# Substitutions in a minibinder against 15,16-dihydrobiliverdin:ferredoxin oxidoreductase

The target was 15,16-dihydrobiliverdin:ferredoxin oxidoreductase from *Synechococcus* sp.

Target sequence: MFDPFLDQLHADITARGGTPAEVPDGLAECHSAKGASVIRSWLWQVPGFRRWRVTRLDAGESLQVLNSVAYPDYGFDHPLMGVDLLWFGARQKLVAVLDFQPLVQNEAYFDRYFDGLKALNRQFPDLNGEETMRSFDPNQYFSSWLLFCRGGAEQAQTSLPPAFSAFLKAYWALHDAAKNNPATIAADEVKRLQENYDVYSAERDPAHGLFTSHFGKNWSDQFLHEFLFPASGQS

Starting binder sequence: MTLDELADKLYDAFEEVADRNSEEAAELFEEKVQDIIESISDDSEDSDDFQILIFLLALMFFQIFFALDARDRRRRRRRR

A model of the two together, with the target as the first chain:
């Protein structure tokens, strides 16, 4: 289901001069014992970005996942890019999140960087999240304009493809504009905020306690703390 | 357990907490995932499905539970 989205993302990255980076040993690919599912992960060196991670889970009709987070170079104080697309084939259900993930939660920052995502939030009402899921919390890494879908095959086939394409275009436009608009948050503070995103995220992952108690240093614990949220990996 | 059954159990766990008060949503989801993990036998084909379960938890609900948690924190902070 999400291969066209992966292909579009990787084509954008490649067109921007992105090149593959080494994924830690054993984390780039994982196959189930029966071969029914494959998890593939990429790291990209993209000009202007210190880290761009992409993960694709393909379990055929049962389950499909596409996840990506982009971390700008510390000289940029614009948002991270966050993508989390899930398809549950037996139930024919889509759960999807697309966000420009803010470093800070203040009006000047939102005014500076969020016009594009605000417009997309209005343009795609099927992906306009529930009112109760919006947040205005200074220490949360989510925007009030994230695209959120808890839907079905119709949203996955008709609403999500054009929204994903427009979301990527809007993020690249945000990055391009930032090249000519100097950061107002100092690079040392950007580094701290981006590292705290990893710590914050790993602490709030529903599986965090389960990784620690059940698996210790297994593949899943490495994946969470070395690939997904590497600044959290000091435990 | 089959991969379809595992995916169904994960989706059901999500649906059960997605409309609830987000103060408990992440903890309740973790409890339901713990129950799923405990239903998986070491001697069955379910061990590979278990790795897939962990990936699903790390990837697919991460941002949603942050949004739910953020909603709860916002509600609590509205008190003067």
């Amino acid at each position: 289901m999400f291969d066209p989205f992966l292909d579009q993302l990787h084509a954008d990255i490649t067109a921007r001069g992105g090149t593959p980076a080494e994924v830690p040993d054993g984390l780039a690919e994982c196959h189930s014992a029966k071969g029914a599912s494959v998890i593939r992960s990429w790291l990209w060196q993209v000009p202007g970005f210190r880290r761009w991670r992409v993960t694709r889970l393909d379990a055929g009709e049962s389950l499909q996942v596409l996840n990506s987070v982009a971390y700008p170079d510390y000289g940029f104080d614009h948002p991270l890019m966050g993508v989390d697309l899930l398809w549950f084939g037996a139930r024919q259900k889509l759960v999807a999140v697309l966000d420009f993930q803010p470093l800070v939660q203040n009006e000047a920052y939102f005014d500076r960087y969020f016009d594009g995502l605000k417009a997309l939030n209005r343009q795609f009402p099927d992906l306009n999240g529930e009112e109760t899921m919006r947040s205005f919390d200074p220490n949360q890494y989510f925007s009030s304009w994230l695209l959120f879908c808890r839907g079905g095959a119709e949203q996955a086939q008709t609403s999500l493809p054009p929204a994903f394409s427009a979301f990527l275009k809007a993020y690249w436009a945000l990055h391009d504009a930032a090249k000519n608009n100097p950061a107002t948050i100092a690079a040392d503070e950007v580094k701290r905020l981006q590292e705290n995103y990893d710590v914050y995220s790993a602490e709030r992952d529903p599986a965090h306690g389960l990784f620690t108690s059940h698996f210790g240093k297994n593949w899943s614990d490495q994946f969470l703390h070395e690939f997904l949220f590497p600044a959290s990996g000091q435990s | 357990m089959t991969l379809d059954e595992l995916a169904d159990k994960l989706y059901d766990a999500f649906e059960e907490v997605a409309d609830r008060n987000s103060e408990e949503a992440a903890e309740l989801f973790e409890e339901k995932v713990q129950d799923i993990i405990e239903s998986i036998s070491d001697d069955s084909e379910d061990s590979d499905d278990f790795q897939i379960l962990i990936f699903l938890l790390a990837l697919m609900f991460f941002q949603i539970f942050f949004a739910l948690d953020a909603r709860d924190r916002r509600r609590r902070r509205r008190r003067r």

All structures and binding outcomes here were predicted by computation, and none was measured.

## 1. D12E+I52L

D12E+I52L ranked level with the starting design, which remained the current lead. The longer E12 gave up a salt bridge to target R91. Where I52 had only grazed target S32 and S37, L52 lay against target W219 and S220. The binder also shifted and its F50 left target F215, so new and lost contacts may have balanced.

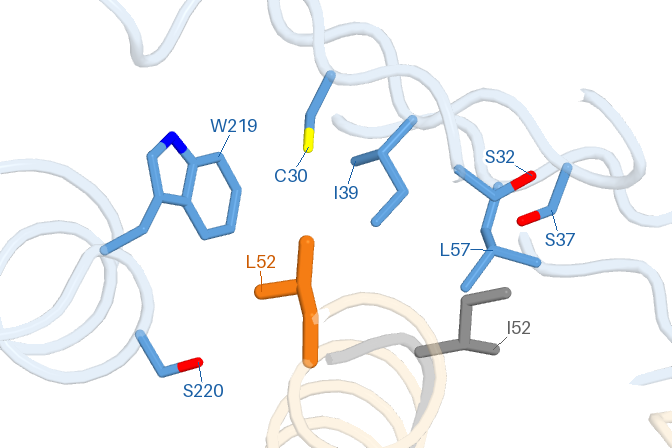
I52L near target S32, S37, W219 and S220, with the old side chain gray, the new one orange and target residues blue. These views use one predicted model apiece and draw its polar contacts as dashes; the text goes by what most predictions agree on, which may be fewer bonds.

## 2. Y11R+L56I

Y11R+L56I gave a large predicted loss and was dropped. Y11 had rested against target F88, R91 and K93, and L56 against target L63. The variant could not be placed reliably, leaving its contacts unknown. Replacing an aromatic ring with a positive charge beside two basic target residues plausibly caused repulsion, although L56I could also have contributed.

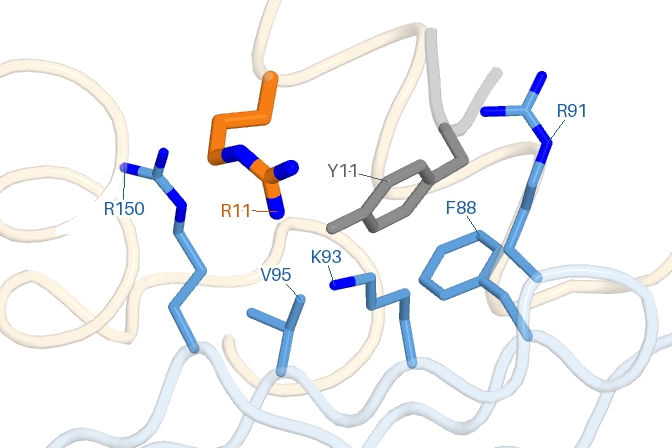
Y11R laid onto the earlier design's pose, among target F88, R91 and K93.

## 3. F55L+F61K+R77K

The ranking was essentially unchanged by F55L+F61K+R77K, and the current lead stayed. In a shifted pose, L55 kept the phenylalanine's contacts with target I39, W219 and F223 and exchanged target L57 for S220, suggesting that a smaller hydrophobic residue could serve there. F61 had scarcely reached target D84, whereas K61 met target D205 and P206. Neither residue at binder position 77 made a lasting contact.

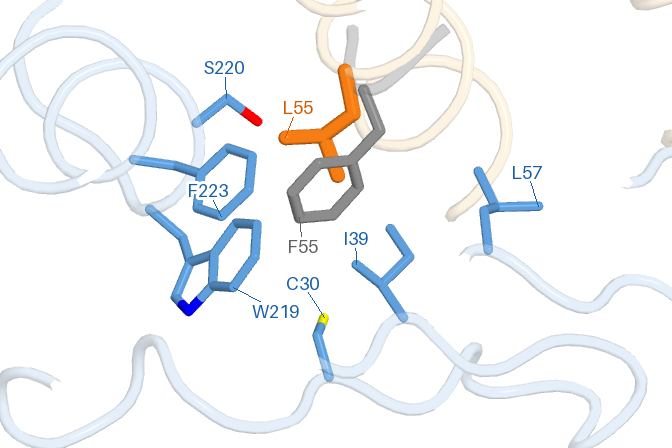
F55L with target I39, L57, W219, S220 and F223.

## 4. D8N+A18V+Q63R

D8N+A18V+Q63R ranked better and became the current lead. Q63 had leaned on target F142, while R63 formed a salt bridge with target D84 and hydrogen bonds to target Q101 and Y197, despite approaching the target's positive R53. N8 still touched target R91 but lost the salt bridge, and V18 sat more firmly against target R150 than alanine had. The pose shifted, and binder D46 paired with target K34. Arginine's reach into a polar site offered an appealing explanation, but no substitution was tested alone.

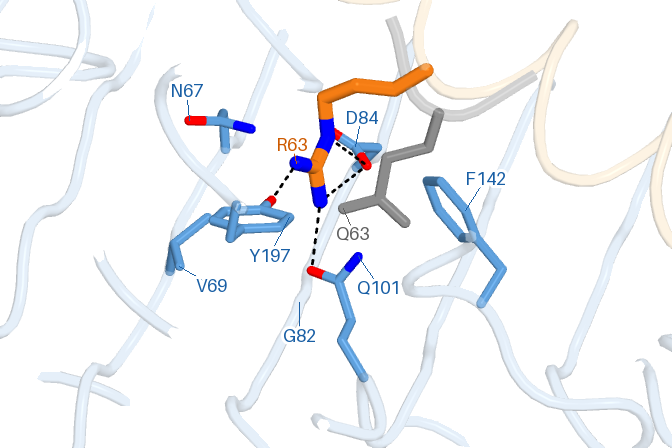
Q63R with target D84, Q101, F142 and Y197.

## 5. D12F+L68V+R73L

A predicted loss followed D12F+L68V+R73L, which was discarded. F12 replaced the salt bridge to target R91 with simple packing. V68 kept target F148 and added target M133, and L73 met target P138 where arginine had skimmed target D137. As the binder shifted, its Y11, E30 and I37 lost target R91, P206 and H214, respectively. Variant 1 had tolerated losing the same salt bridge, so these wider changes may have mattered more.

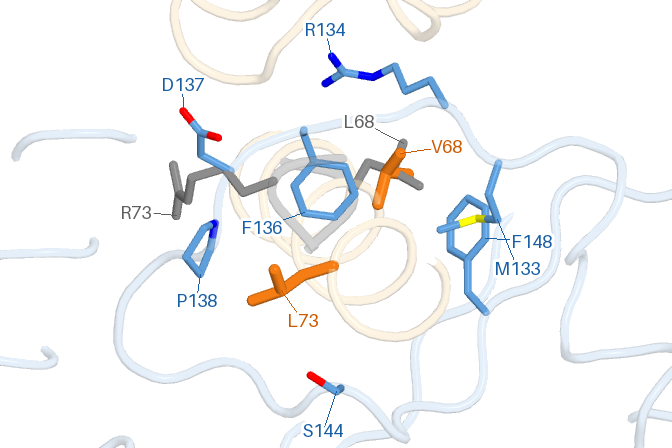
L68V and R73L with target M133, D137, P138 and F148.

## 6. A7R+A67L+R74H

A7R+A67L+R74H ranked far worse and was not kept. In the current lead, A7 lay just within reach of target S62 and F88, A67 touched target F142, and R74 hydrogen-bonded to target S144. No dependable arrangement emerged for the variant. Crowding where the two alanines grew and loss of the hydrogen bond were both possible causes.

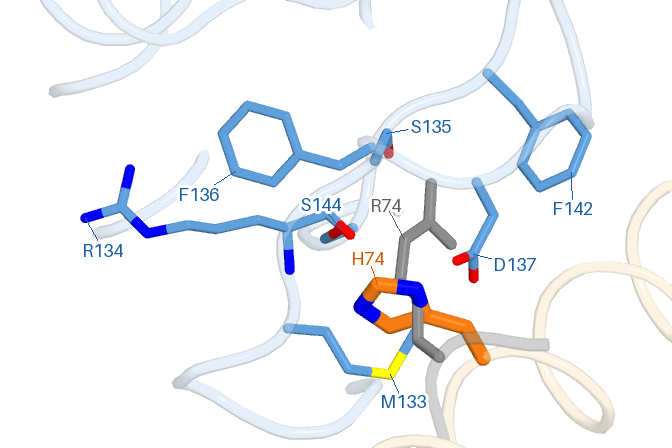
R74H near target R134, F136, F142 and S144.

## 7. I37L

I37L alone produced a predicted gain and was carried forward. On the binder's second helix, I37 had touched target L210, F211, H214 and F215, whereas L37 retained only F211. Elsewhere, binder R73 met target F136, and binder R63 no longer lay close to target R53. Leucine branches farther from the backbone and generally suits helices better, which may have helped, since the reduced local contacts did not explain the gain.

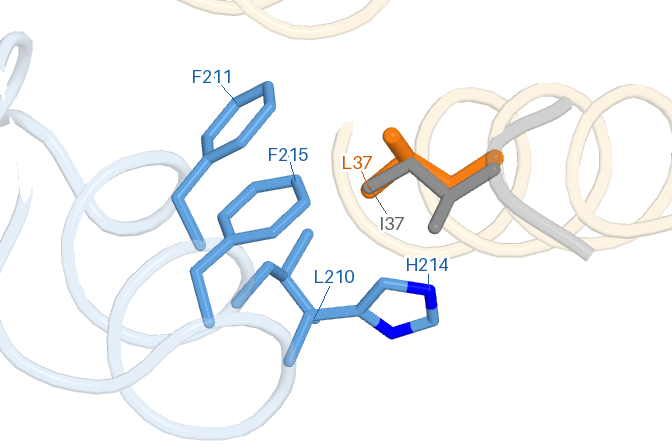
I37L beside target L210, F211, H214 and F215.

## 8. F61D+F62I+A67P

F61D+F62I+A67P brought a large predicted loss and was set aside. The binder adopted a different pose. F61 had covered target L86 and F88, but D61 lay by target F142. I62 kept target P206 and lost target A207, and P67 lost the alanine's contact with target F142. Proline may have distorted the third helix, and aspartate probably suited the hydrophobic patch poorly, though the longer, also charged lysine had been tolerated at binder position 61 in variant 3.

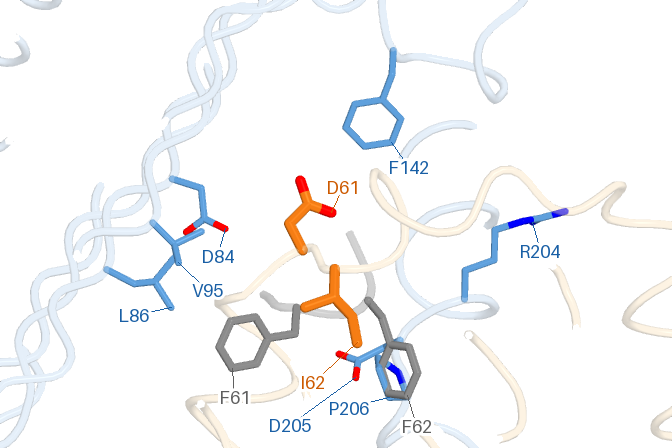
F62I and F61D with target D84, L86, F142 and P206.

## 9. F66Q+R73G

With F66Q+R73G the design ranked better, giving a new current lead. Q66 preserved the phenylalanine's contact with target R204 and added target F142. G73 only brushed target R134, S135 and F136, where arginine had rested on F136. Binder R20 and D69 gained hydrogen bonds to target R134 and S135, respectively. Less bulk may have let this target loop settle against the binder, but the two substitutions were not separated.

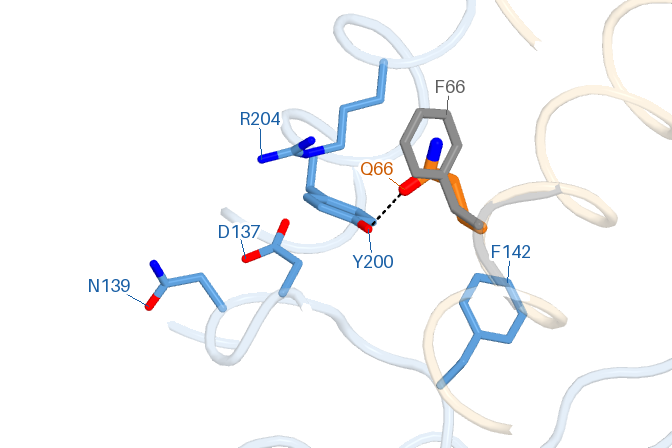
F66Q with target F142, Y200 and R204.

## 10. I52M+L59I+M60I

I52M+L59I+M60I yielded a predicted gain, and all three were retained. The flexible M52 added target I39 to existing contacts with target C30 and W219. I59 touched target D205 and L228 as leucine had, while I60 kept target L86 and exchanged target N67 for D84. Binder R71 gained target F148, although binder D69 lost its hydrogen bonds to target S135. Together, these hydrophobic exchanges may have improved the third helix's fit.

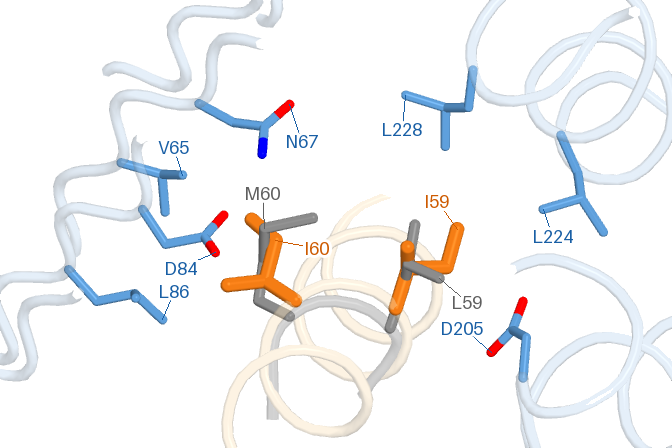
M60I and L59I among target N67, D84, L86, D205 and L228.

## 11. D49Q+R71K

D49Q+R71K made no appreciable difference to the ranking and was not adopted. Q49 stayed against target S32 but hydrogen-bonded to target S37 instead of the backbone of target A33. R71 had bonded to the backbone of target E130 and touched target L146 and F148. K71 instead bonded to target N128 and the L146 backbone, losing F148. Both positions seemed to trade comparable polar contacts.

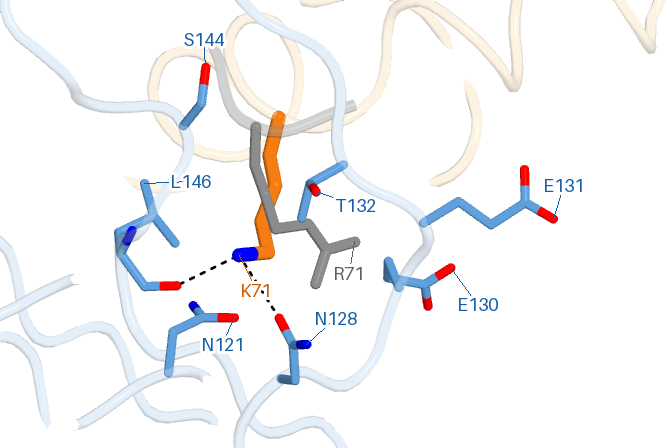
R71K with target N128, E130 and L146.

## 12. S22A+Q51L+R71K+D72R

S22A+Q51L+R71K+D72R ranked about even with the current lead, which stood. A22 lost a marginal contact with target R134, and L51 met target F211 and F215 just as glutamine had. K71 again switched its hydrogen bonding from target E130 to N128 and L146. R72 abandoned all of the aspartate's contacts, including hydrogen bonds to target T132 and a salt bridge to target R134. That network either contributed little or its loss was offset by the other substitutions.

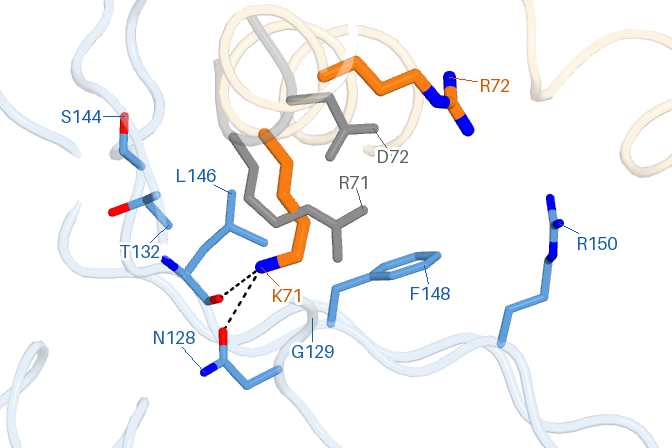
R71K and D72R near target N128, T132, L146 and F148.

## 13. R71K

On its own, R71K was neutral in the ranking, so arginine stayed. Lysine replaced the hydrogen bond to the target E130 backbone with bonds to target N128 and the L146 backbone, and it left target F148. Binder D46 gained a salt bridge to target K34. This isolated substitution indicated that either basic residue could find hydrogen-bond acceptors in these target loops.

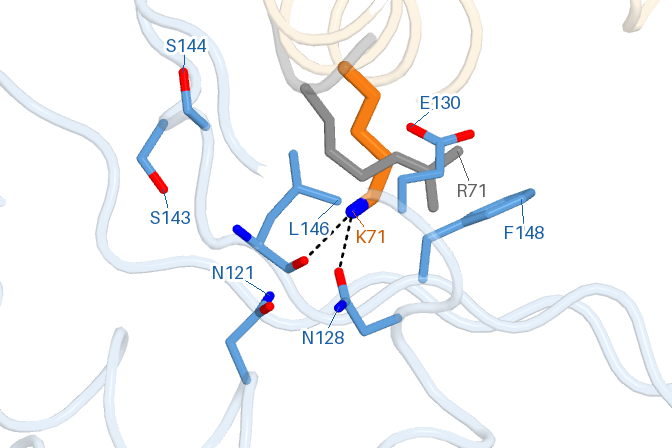
R71K among target N128, E130, L146 and F148.

## 14. L3Y+A67L+D69E+R75K

L3Y+A67L+D69E+R75K ranked worse and was rejected. Y3 kept target A59, left target S62 and reached target A36 and S37, hydrogen-bonding to the latter. L67 extended from target F142 to L146 and F148. E69 moved its salt bridge from target R134 to R204, and K75 paired with target E131, which arginine had hardly touched.

Despite these additions, binder A70 lost target F142 and binder R71 lost target L146, so L67 may have displaced its neighbors. Crowding would also fit variant 6, but A67L was never tested alone.

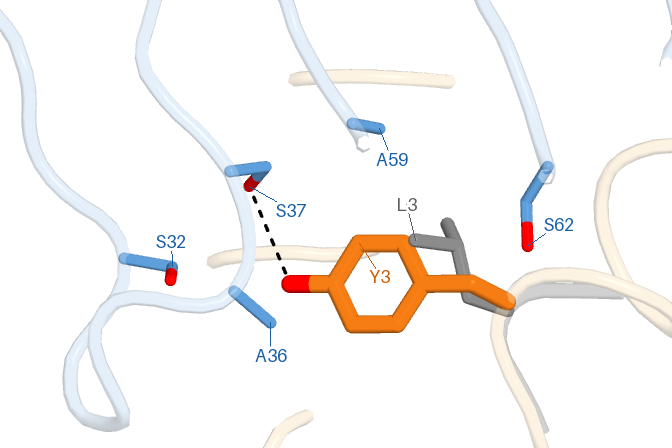
L3Y with target A36, S37, A59 and S62.

## 15. A26I+L53T+F62A+R78K

A26I+L53T+F62A+R78K gave a predicted gain and became the current lead. A26 had only skirted target P206, whereas I26 reached target R204. A62 kept target P206 but released target D205, T53 preserved the leucine's contact with target L57, and position 78 stayed unengaged. Binder L3, F29 and L37 gained target A36, P206 and H214, respectively, while binder M52 lost target I39. Removing a ring at 62 while enlarging 26 may have seated the second helix better.

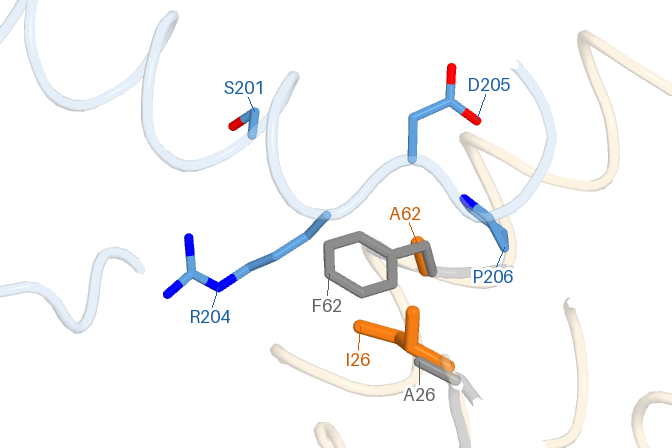
F62A and A26I with target R204, D205 and P206.

## The final design and what the predictions favored

Variant 15 was the best design overall and ranked far better than the start, with a confidently predicted interface. It carried D8N+A18V+A26I+I37L+I52M+L53T+L59I+M60I+F62A+Q63R+F66Q+R73G+R78K.

Final binder sequence: MTLDELANKLYDAFEEVVDRNSEEAIELFEEKVQDILESISDDSEDSDDFQMTIFLLAIIFARIFQALDARDGRRRRKRR

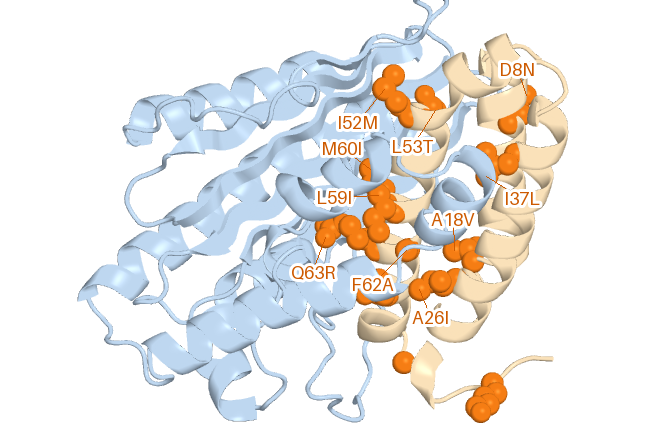
The whole final complex, with the target pale blue, the binder pale orange and side chains that differ from the start as orange spheres.

The predictions favored a largely hydrophobic third helix as the core of the interface. Binder M52, F55 and L56 met the target surface around W219 and F223, while binder L57, I60, F61 and I64 covered the target strands bearing L86, F88 and V95. Within this helix, the favored designs placed arginine at 63 against target D84 and Y197, glutamine at 66 by target R204, and small residues at 62 and 67.

On the second helix, the predictions preferred leucine at 37 against target F211, the only gain traced to a single substitution. The first helix retained an aromatic Y11 beside target F88, with acidic residues facing target R91 and R150. Binder position 71 accepted either arginine or lysine.

The predictions disfavored combinations that put arginine at binder position 7 or 11, aspartate at 61, or leucine or proline at 67, though none of these was isolated. Extra peripheral contacts did not reliably improve predicted binding, which appeared to depend more on how closely the helices fitted the target.